The target was a bacterial spore coat protein.

Target sequence: MDKQCLALHETMQVHEMLNFKTICMATSKMMQGVVFDQELKALMAKDVEHSIMSVAALQDLLSKAPTIK

Starting binder sequence: PRLTIADAEKAASDPAATRRVIEVYRELIAQAEELAEGFRKALEKGDWSGYHIALDMYDDIEQEIRLLRRLLAEFEARLQ

The predicted pose of the binder on its target:
């Protein structure tokens, strides 16, 4: 691994997004248990899926793709 | 947690890494906007069961979009 591909500023911004999404995901998971409206439940399930994908993509940016290049 | 200006300039000179971040942010924005549209339409139908929860989640999604768009613009500016 030869070079840091992201600047410190860019890395901190990606971490900021990761922290934000992590908090949102935890909140969504807690709320799923108290919701009875089926349309809202479906939207919350999509929100959780989006959050999982977002966290994975942001973690990949921080740990793998920028460093390998 | 501060690095030198030289460290920041060195990392900023790799446009391939910057473009990868841009691609990820654009995809996340597109997905978030689609999700926000779903919540917004649910809120407009006047289904008050769970309305407060839906409103809080909608507000969080809109905040995510605003943050992603701000950060995307900063990354795009670095390519110029």
């Amino acid at each position: 691994m030869d070079k840091q591909c992201l600047a410190l500023h860019e890395t901190m911004q990606v971490h900021e997004m990761l922290n934000f999404k992590t908090i949102c995901m935890a909140t969504s998971k807690m709320m799923q248990g108290v919701v009875f409206d089926q349309e809202l439940k479906a939207l919350m399930a999509k929100d959780v899926e989006h959050s999982i994908m977002s966290v994975a993509a942001l973690q990949d940016l921080l740990s793998k793709a920028p460093t390998i290049k | 947690p501060r690095l030198t200006i030289a460290d920041a300039e060195k990392a900023a000179s790799d446009p391939a890494a910057t473009r990868r971040v841009i691609e990820v942010y654009r995809e996340l924005i597109a997905q978030a906007e689609e999700l926000a549209e779903g919540f917004r339409k649910a809120l407009e139908k006047g289904d008050w069961s769970g309305y407060h929860i839906a409103l809080d989640m909608y507000d969080d999604i809109e905040q995510e979009i605003r943050l992603l768009r701000r950060l995307l613009a900063e990354f795009e500016a670095r390519l110029q």

All structures and effects on binding were computed, and none was tested experimentally.

## Mutant 1

The starting binder, the first incumbent, received P1→V + L35→Y + G38→Q. In its second helix, L35 lay against target K46, D47 and H50, and G38 grazed target L43; loop residue P1 had no stable contact. Versus the incumbent, this mutant was predicted to be the weaker binder. It could not be docked reliably, leaving the cause unresolved.

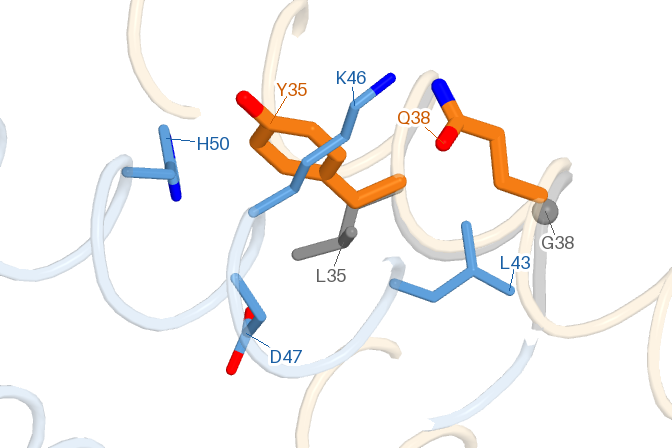
L35→Y + G38→Q with target L43, K46, D47 and H50, showing old side chains in gray, new ones in orange and target residues in blue. These views use one predicted model apiece and draw its polar contacts as dashes; only those that persist from model to model count as bonds in the text.

## Mutant 2

A17→H + R20→W + A32→Y altered helix 2, where A17 touched target C5 and L6, R20 met target L61, and A32 skimmed target H50. Predicted affinity fell sharply. No dependable complex emerged; three bulky rings may have crowded this face.

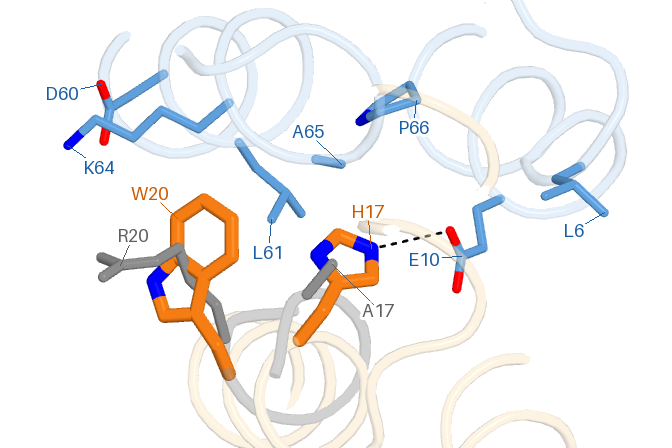
R20→W + A17→H amid target L6, E10, L61, K64 and A65.

## Mutant 3

R2→P changed an N-terminal loop residue without a regular target partner. The replacement was expected to leave binding essentially untouched. Proline also stayed unengaged, and new contacts from binder E9 to target A7 and H9 brought no evident benefit.

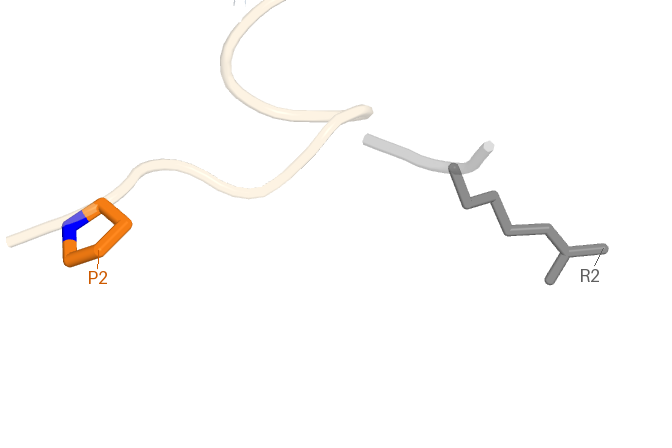
R2→P, with the earlier binder superimposed on the new pose.

## Mutant 4

L67→N replaced a helix 3 leucine resting on target M17. The mutant was predicted to bind about as well as the incumbent. Asparagine gave up that contact, suggesting that it was dispensable or offset by new packing elsewhere, including binder L28 against target L58.

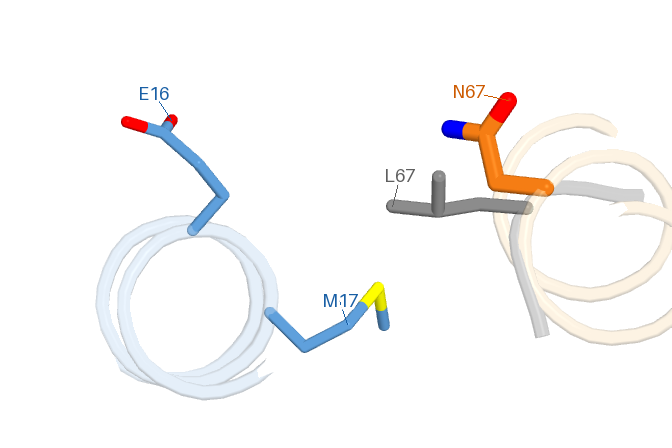
L67→N beside target E16 and M17.

## Mutant 5

L3→I altered a loop residue with no lasting hold on the target. Computed affinity stayed roughly level. Isoleucine likewise found no partner; elsewhere, binder S13 gained a hydrogen bond to target E10, while binder E64 lost one to target H50.

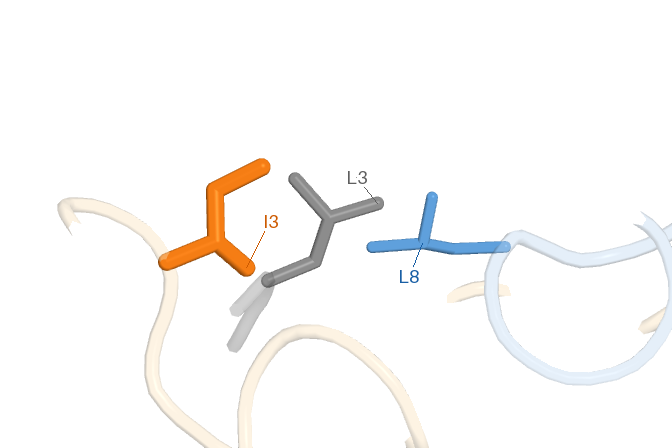
L3→I near target L8.

## Mutant 6

P1→M + E64→Q changed the free terminus and a helix 3 glutamate that contacted target F20, salt-bridged K21 and hydrogen-bonded H50. Binding was expected to be largely unaffected. M1 stayed free, while Q64 lay against target F20 and C24 and hydrogen-bonded K21. A neutral polar group could apparently stand in for the charge.

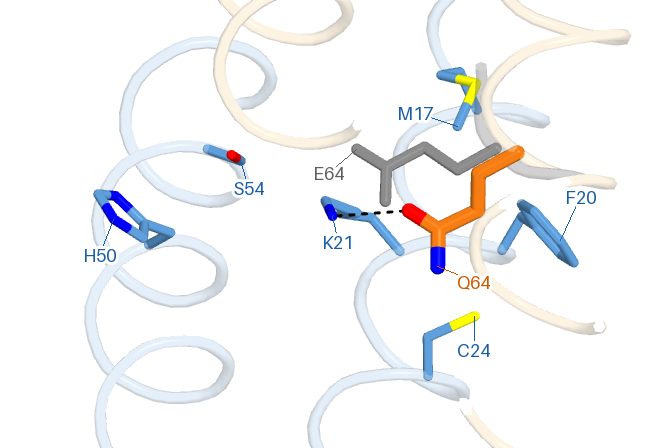
E64→Q with target F20, K21, C24 and H50.

## Mutant 7

P1→M + A54→Y + Q63→L involved the terminus and two helix 3 residues, A54 against target L40 and Q63 against target F20. This was predicted to be a far weaker binder, and its placement was uncertain. Tyrosine may not have fitted the space occupied by alanine, although that replacement was not isolated.

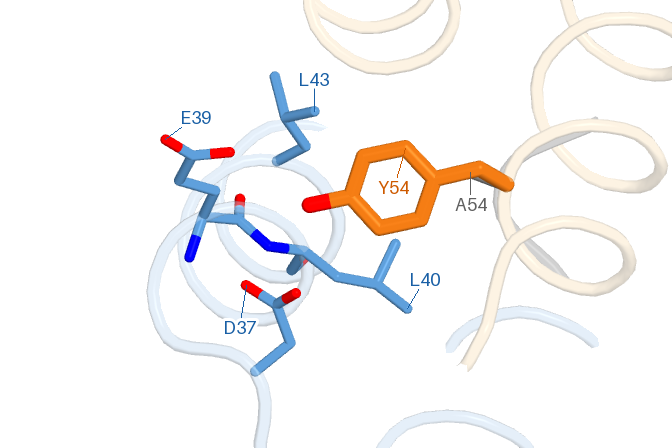
A54→Y near target D37, E39, L40 and L43.

## Mutant 8

In A17→Y + I53→W, the alanine had touched target C5 and L6, and the helix 3 isoleucine had nestled among target M31, V35 and M44. Modelled affinity dropped steeply. No convincing binding mode remained, and either aromatic ring could have overfilled a closely fitted site.

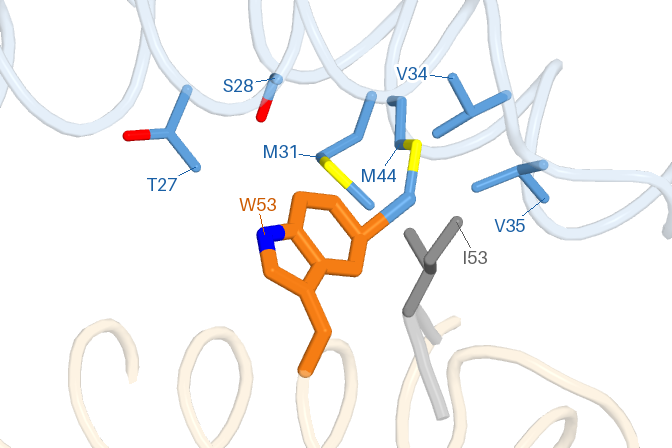
I53→W among target S28, M31, V34, V35 and M44.

## Mutant 9

L28→T + L71→Y replaced leucines lying against target H50 and S54, and target Q13 and M17, respectively. The pair was expected to compromise binding. T28 contacted target K21 and hydrogen-bonded S54, while Y71 kept its neighbours and added a hydrogen bond to target E16. These polar gains perhaps failed to repay the loss of leucine's hydrophobic fit at one or both sites.

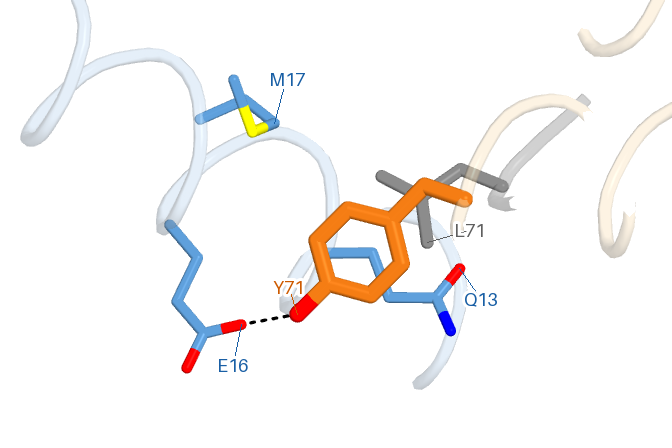
L71→Y with target Q13, E16 and M17.

## Mutant 10

A42→I + M57→R changed a helix 2 alanine that only brushed target E39 and L43, and a helix 3 methionine against target M44 and D47. The mutant was predicted to be the stronger binder and became the incumbent.

I42 packed against target E39, L40 and L43, plausibly filling space that alanine had left empty. R57 formed a salt bridge with target D47 and a hydrogen bond to S28, although it approached the similarly charged K21. Arginine's long stem and charged tip seemed suited to this partly polar site, but the two contributions could not be separated.

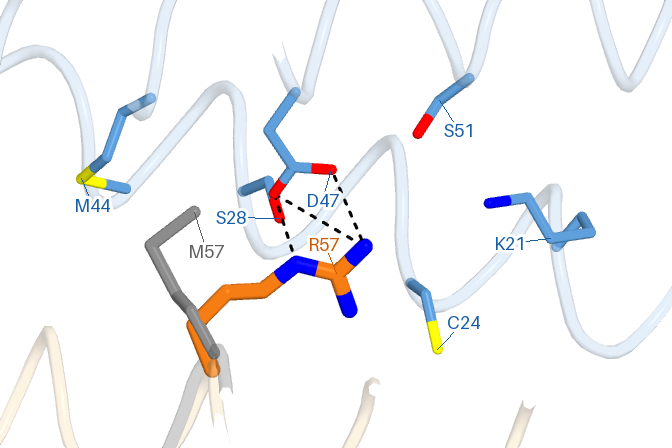
M57→R amid target K21, S28, M44 and D47.

## Mutant 11

Y25→W replaced a helix 2 tyrosine whose only partner was target M17. Predicted affinity rose relative to the incumbent, and the replacement was carried forward.

Tryptophan retained target M17 and also reached V14 and L58. Its larger indole ring probably covered this hydrophobic patch more completely than tyrosine could. Because it was made alone, this replacement could be credited with the gain.

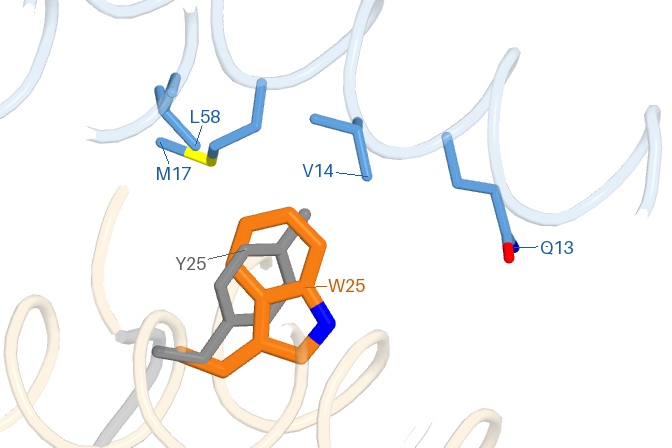
Y25→W with target Q13, V14, M17 and L58.

## Mutant 12

S13→R + A17→L + V21→I spanned a loop and the start of helix 2. In the incumbent, S13 touched target A7, A17 met target Q4 and L6, and V21 lay among target L6, V14 and L61. The combination was expected to compromise binding severely.

R13 had no stable partner, L17 met target Q4, C5 and A65, and I21 kept only target L61. Hydrogen bonds from the binder's D14 backbone to target C5 and from binder T18 to target E10 disappeared. The added bulk may have displaced the target's N-terminal loop.

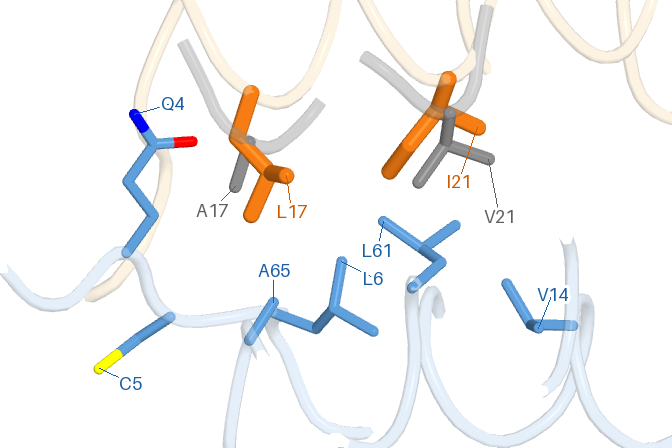
A17→L + V21→I with target Q4, C5, L6, V14, L61 and A65.

## Mutant 13

R2→P + K41→R changed residues in the terminal loop and helix 2, neither consistently engaging the target. The mutant was predicted to be about as good a binder and was not retained. P2 remained free and R41 merely grazed target E39, probably too lightly to matter.

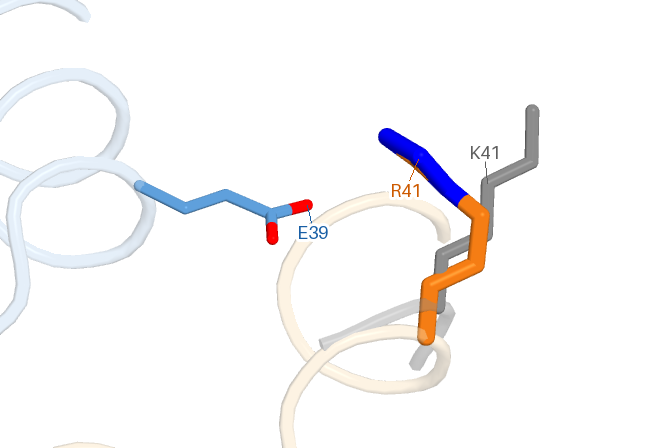
K41→R near target E39.

## Mutant 14

Q63→A shortened a helix 3 residue that had no persistent target contact in the incumbent. Estimated affinity stayed about level. Alanine made none either, suggesting that the glutamine side chain contributed little.

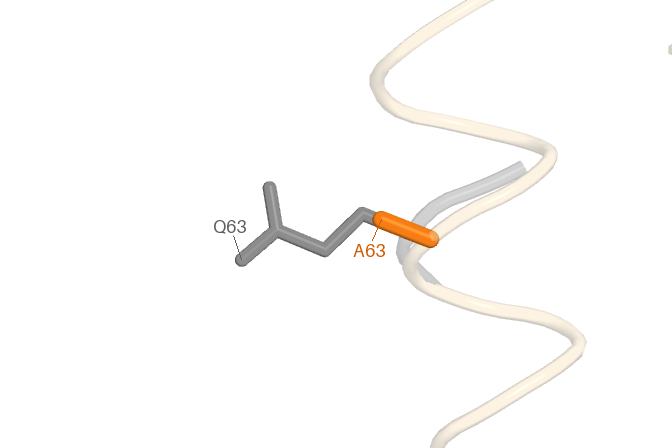
The site of Q63→A on the binder.

## Mutant 15

R2→P was revisited alone on the updated incumbent, where R2 still lacked a target partner. Binding was again expected to be much the same. Proline remained unengaged, consistent with a position outside the interface.

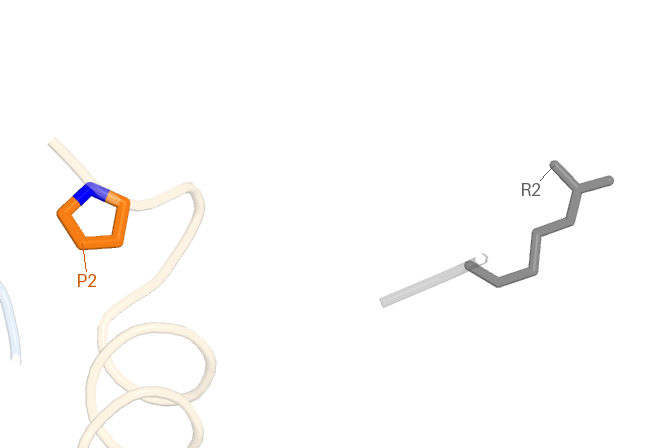
R2→P, with the preceding binder overlaid on the new pose.

## Mutant 16

K45→A + D60→K + E64→R altered three charges. K45 had paired with target E39, D60 had brushed target F20, and E64 had contacted target M17 and F20 while salt-bridging K21. Versus the incumbent, the mutant was predicted to bind more weakly.

A45 and K60 made no stable contacts, and R64 kept target F20 but placed a positive charge near K21. Losing two salt bridges and adding repulsion offered a likely explanation.

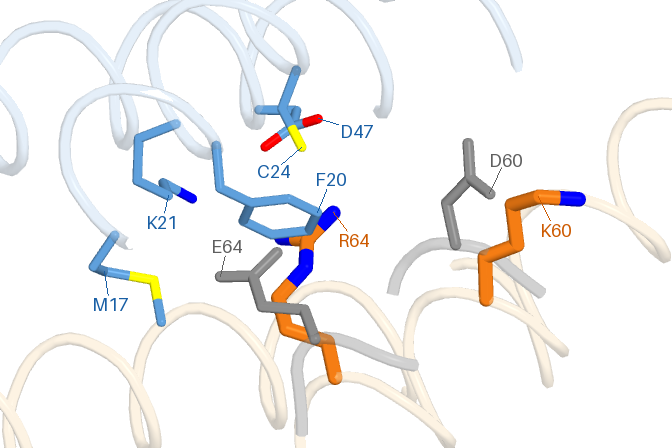
E64→R + D60→K with target M17, F20, K21, C24 and D47.

## Mutant 17

L35→D + I53→L + E74→L affected both interface helices. L35 had rested on target K46, D47 and H50, I53 on target M31, V35 and M44, and E74 had hydrogen-bonded target Q13. Predicted affinity fell greatly, and no trustworthy pose was obtained. Aspartate beside target D47 could have been repulsive, though the other replacements may also have contributed.

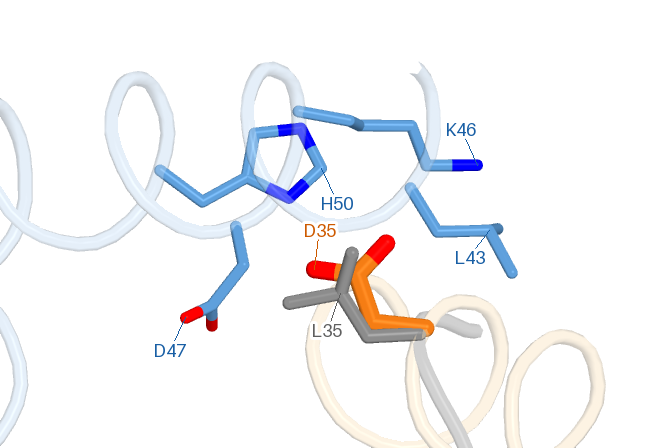
L35→D beside target L43, K46, D47 and H50.

## Mutant 18

F39→W + E64→G + F75→V enlarged one side chain and reduced two. F39 had contacted target L40, L43 and M44; E64, target M17, F20 and K21; and F75, target E10 and Q13. Binding was expected to suffer badly.

W39 kept the same partners, whereas G64 only skimmed target F20 and V75 scarcely reached target Q13. Lost packing and the missing salt bridge to target K21 were plausible causes, and glycine may also have loosened helix 3.

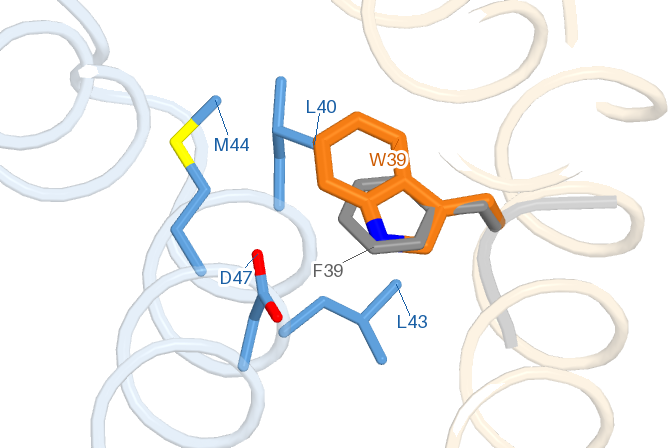
F39→W with target L40, L43, M44 and D47.

## Mutant 19

D7→E + S13→G + K41→R changed the loop serine touching target A7 and two helical residues without steady contacts. The mutant was predicted to be the stronger binder and replaced the incumbent.

E7 and R41 remained unengaged, while G13 lightly brushed target C5, L6, A7, E10 and I68. Glycine might have let the loop settle more comfortably against the target, but the contacts did not clearly explain the gain or assign it to one replacement.

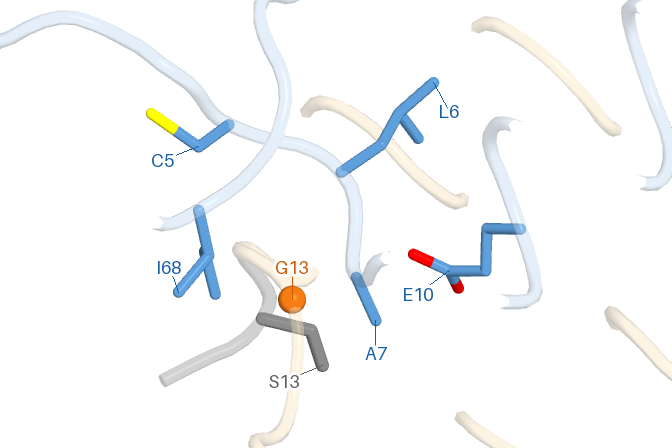
S13→G near target C5, L6, A7, E10 and I68.

## Resulting design

Mutant 19 was the best design overall, carrying D7→E + S13→G + Y25→W + K41→R + A42→I + M57→R, and was predicted to bind far better than the starting binder.

Final sequence: PRLTIAEAEKAAGDPAATRRVIEVWRELIAQAEELAEGFRRILEKGDWSGYHIALDRYDDIEQEIRLLRRLLAEFEARLQ

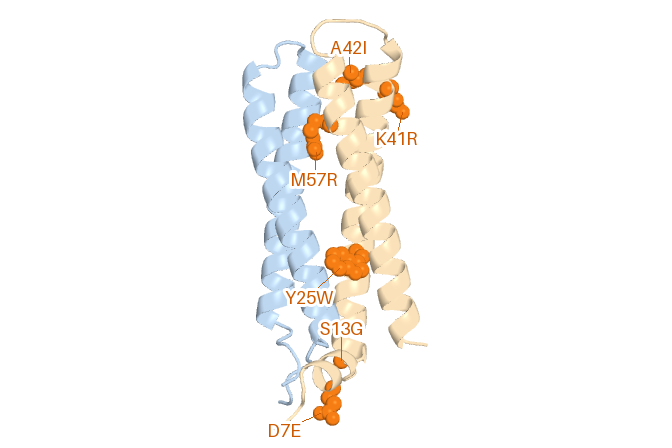
The final complex, with the target in pale blue, the binder in pale orange and side chains differing from the start as orange spheres.

The predictions favored a hydrophobic face across binder helices 2 and 3. Binder V21, V24, W25, L28, L68 and L71 covered the target patch around V14, M17, L58 and L61, with tryptophan preferred over tyrosine at position 25. Binder F39, I42, I53 and A54 covered a second patch around target M31, V35, L40, L43 and M44. Between them, binder L35 lay against target K46, D47 and H50.

The favored design also matched the target's charges: binder K45, R57, E64 and R78 paired with target E39, D47, K21 and E10, respectively. Glutamine was tolerated at binder position 64, and positions 2, 3, 63 and 67 accepted the single replacements tried.

The predictions disfavored extra bulk around binder positions 13, 17, 21, 53 and 54, tyrosine or aspartate at 35, and arginine or glycine at 64, although these cautions all came from combined replacements. Overall, they favored small residues beside the target's N-terminal loop, large nonpolar side chains where a hydrophobic patch had room, and complementary charges alongside.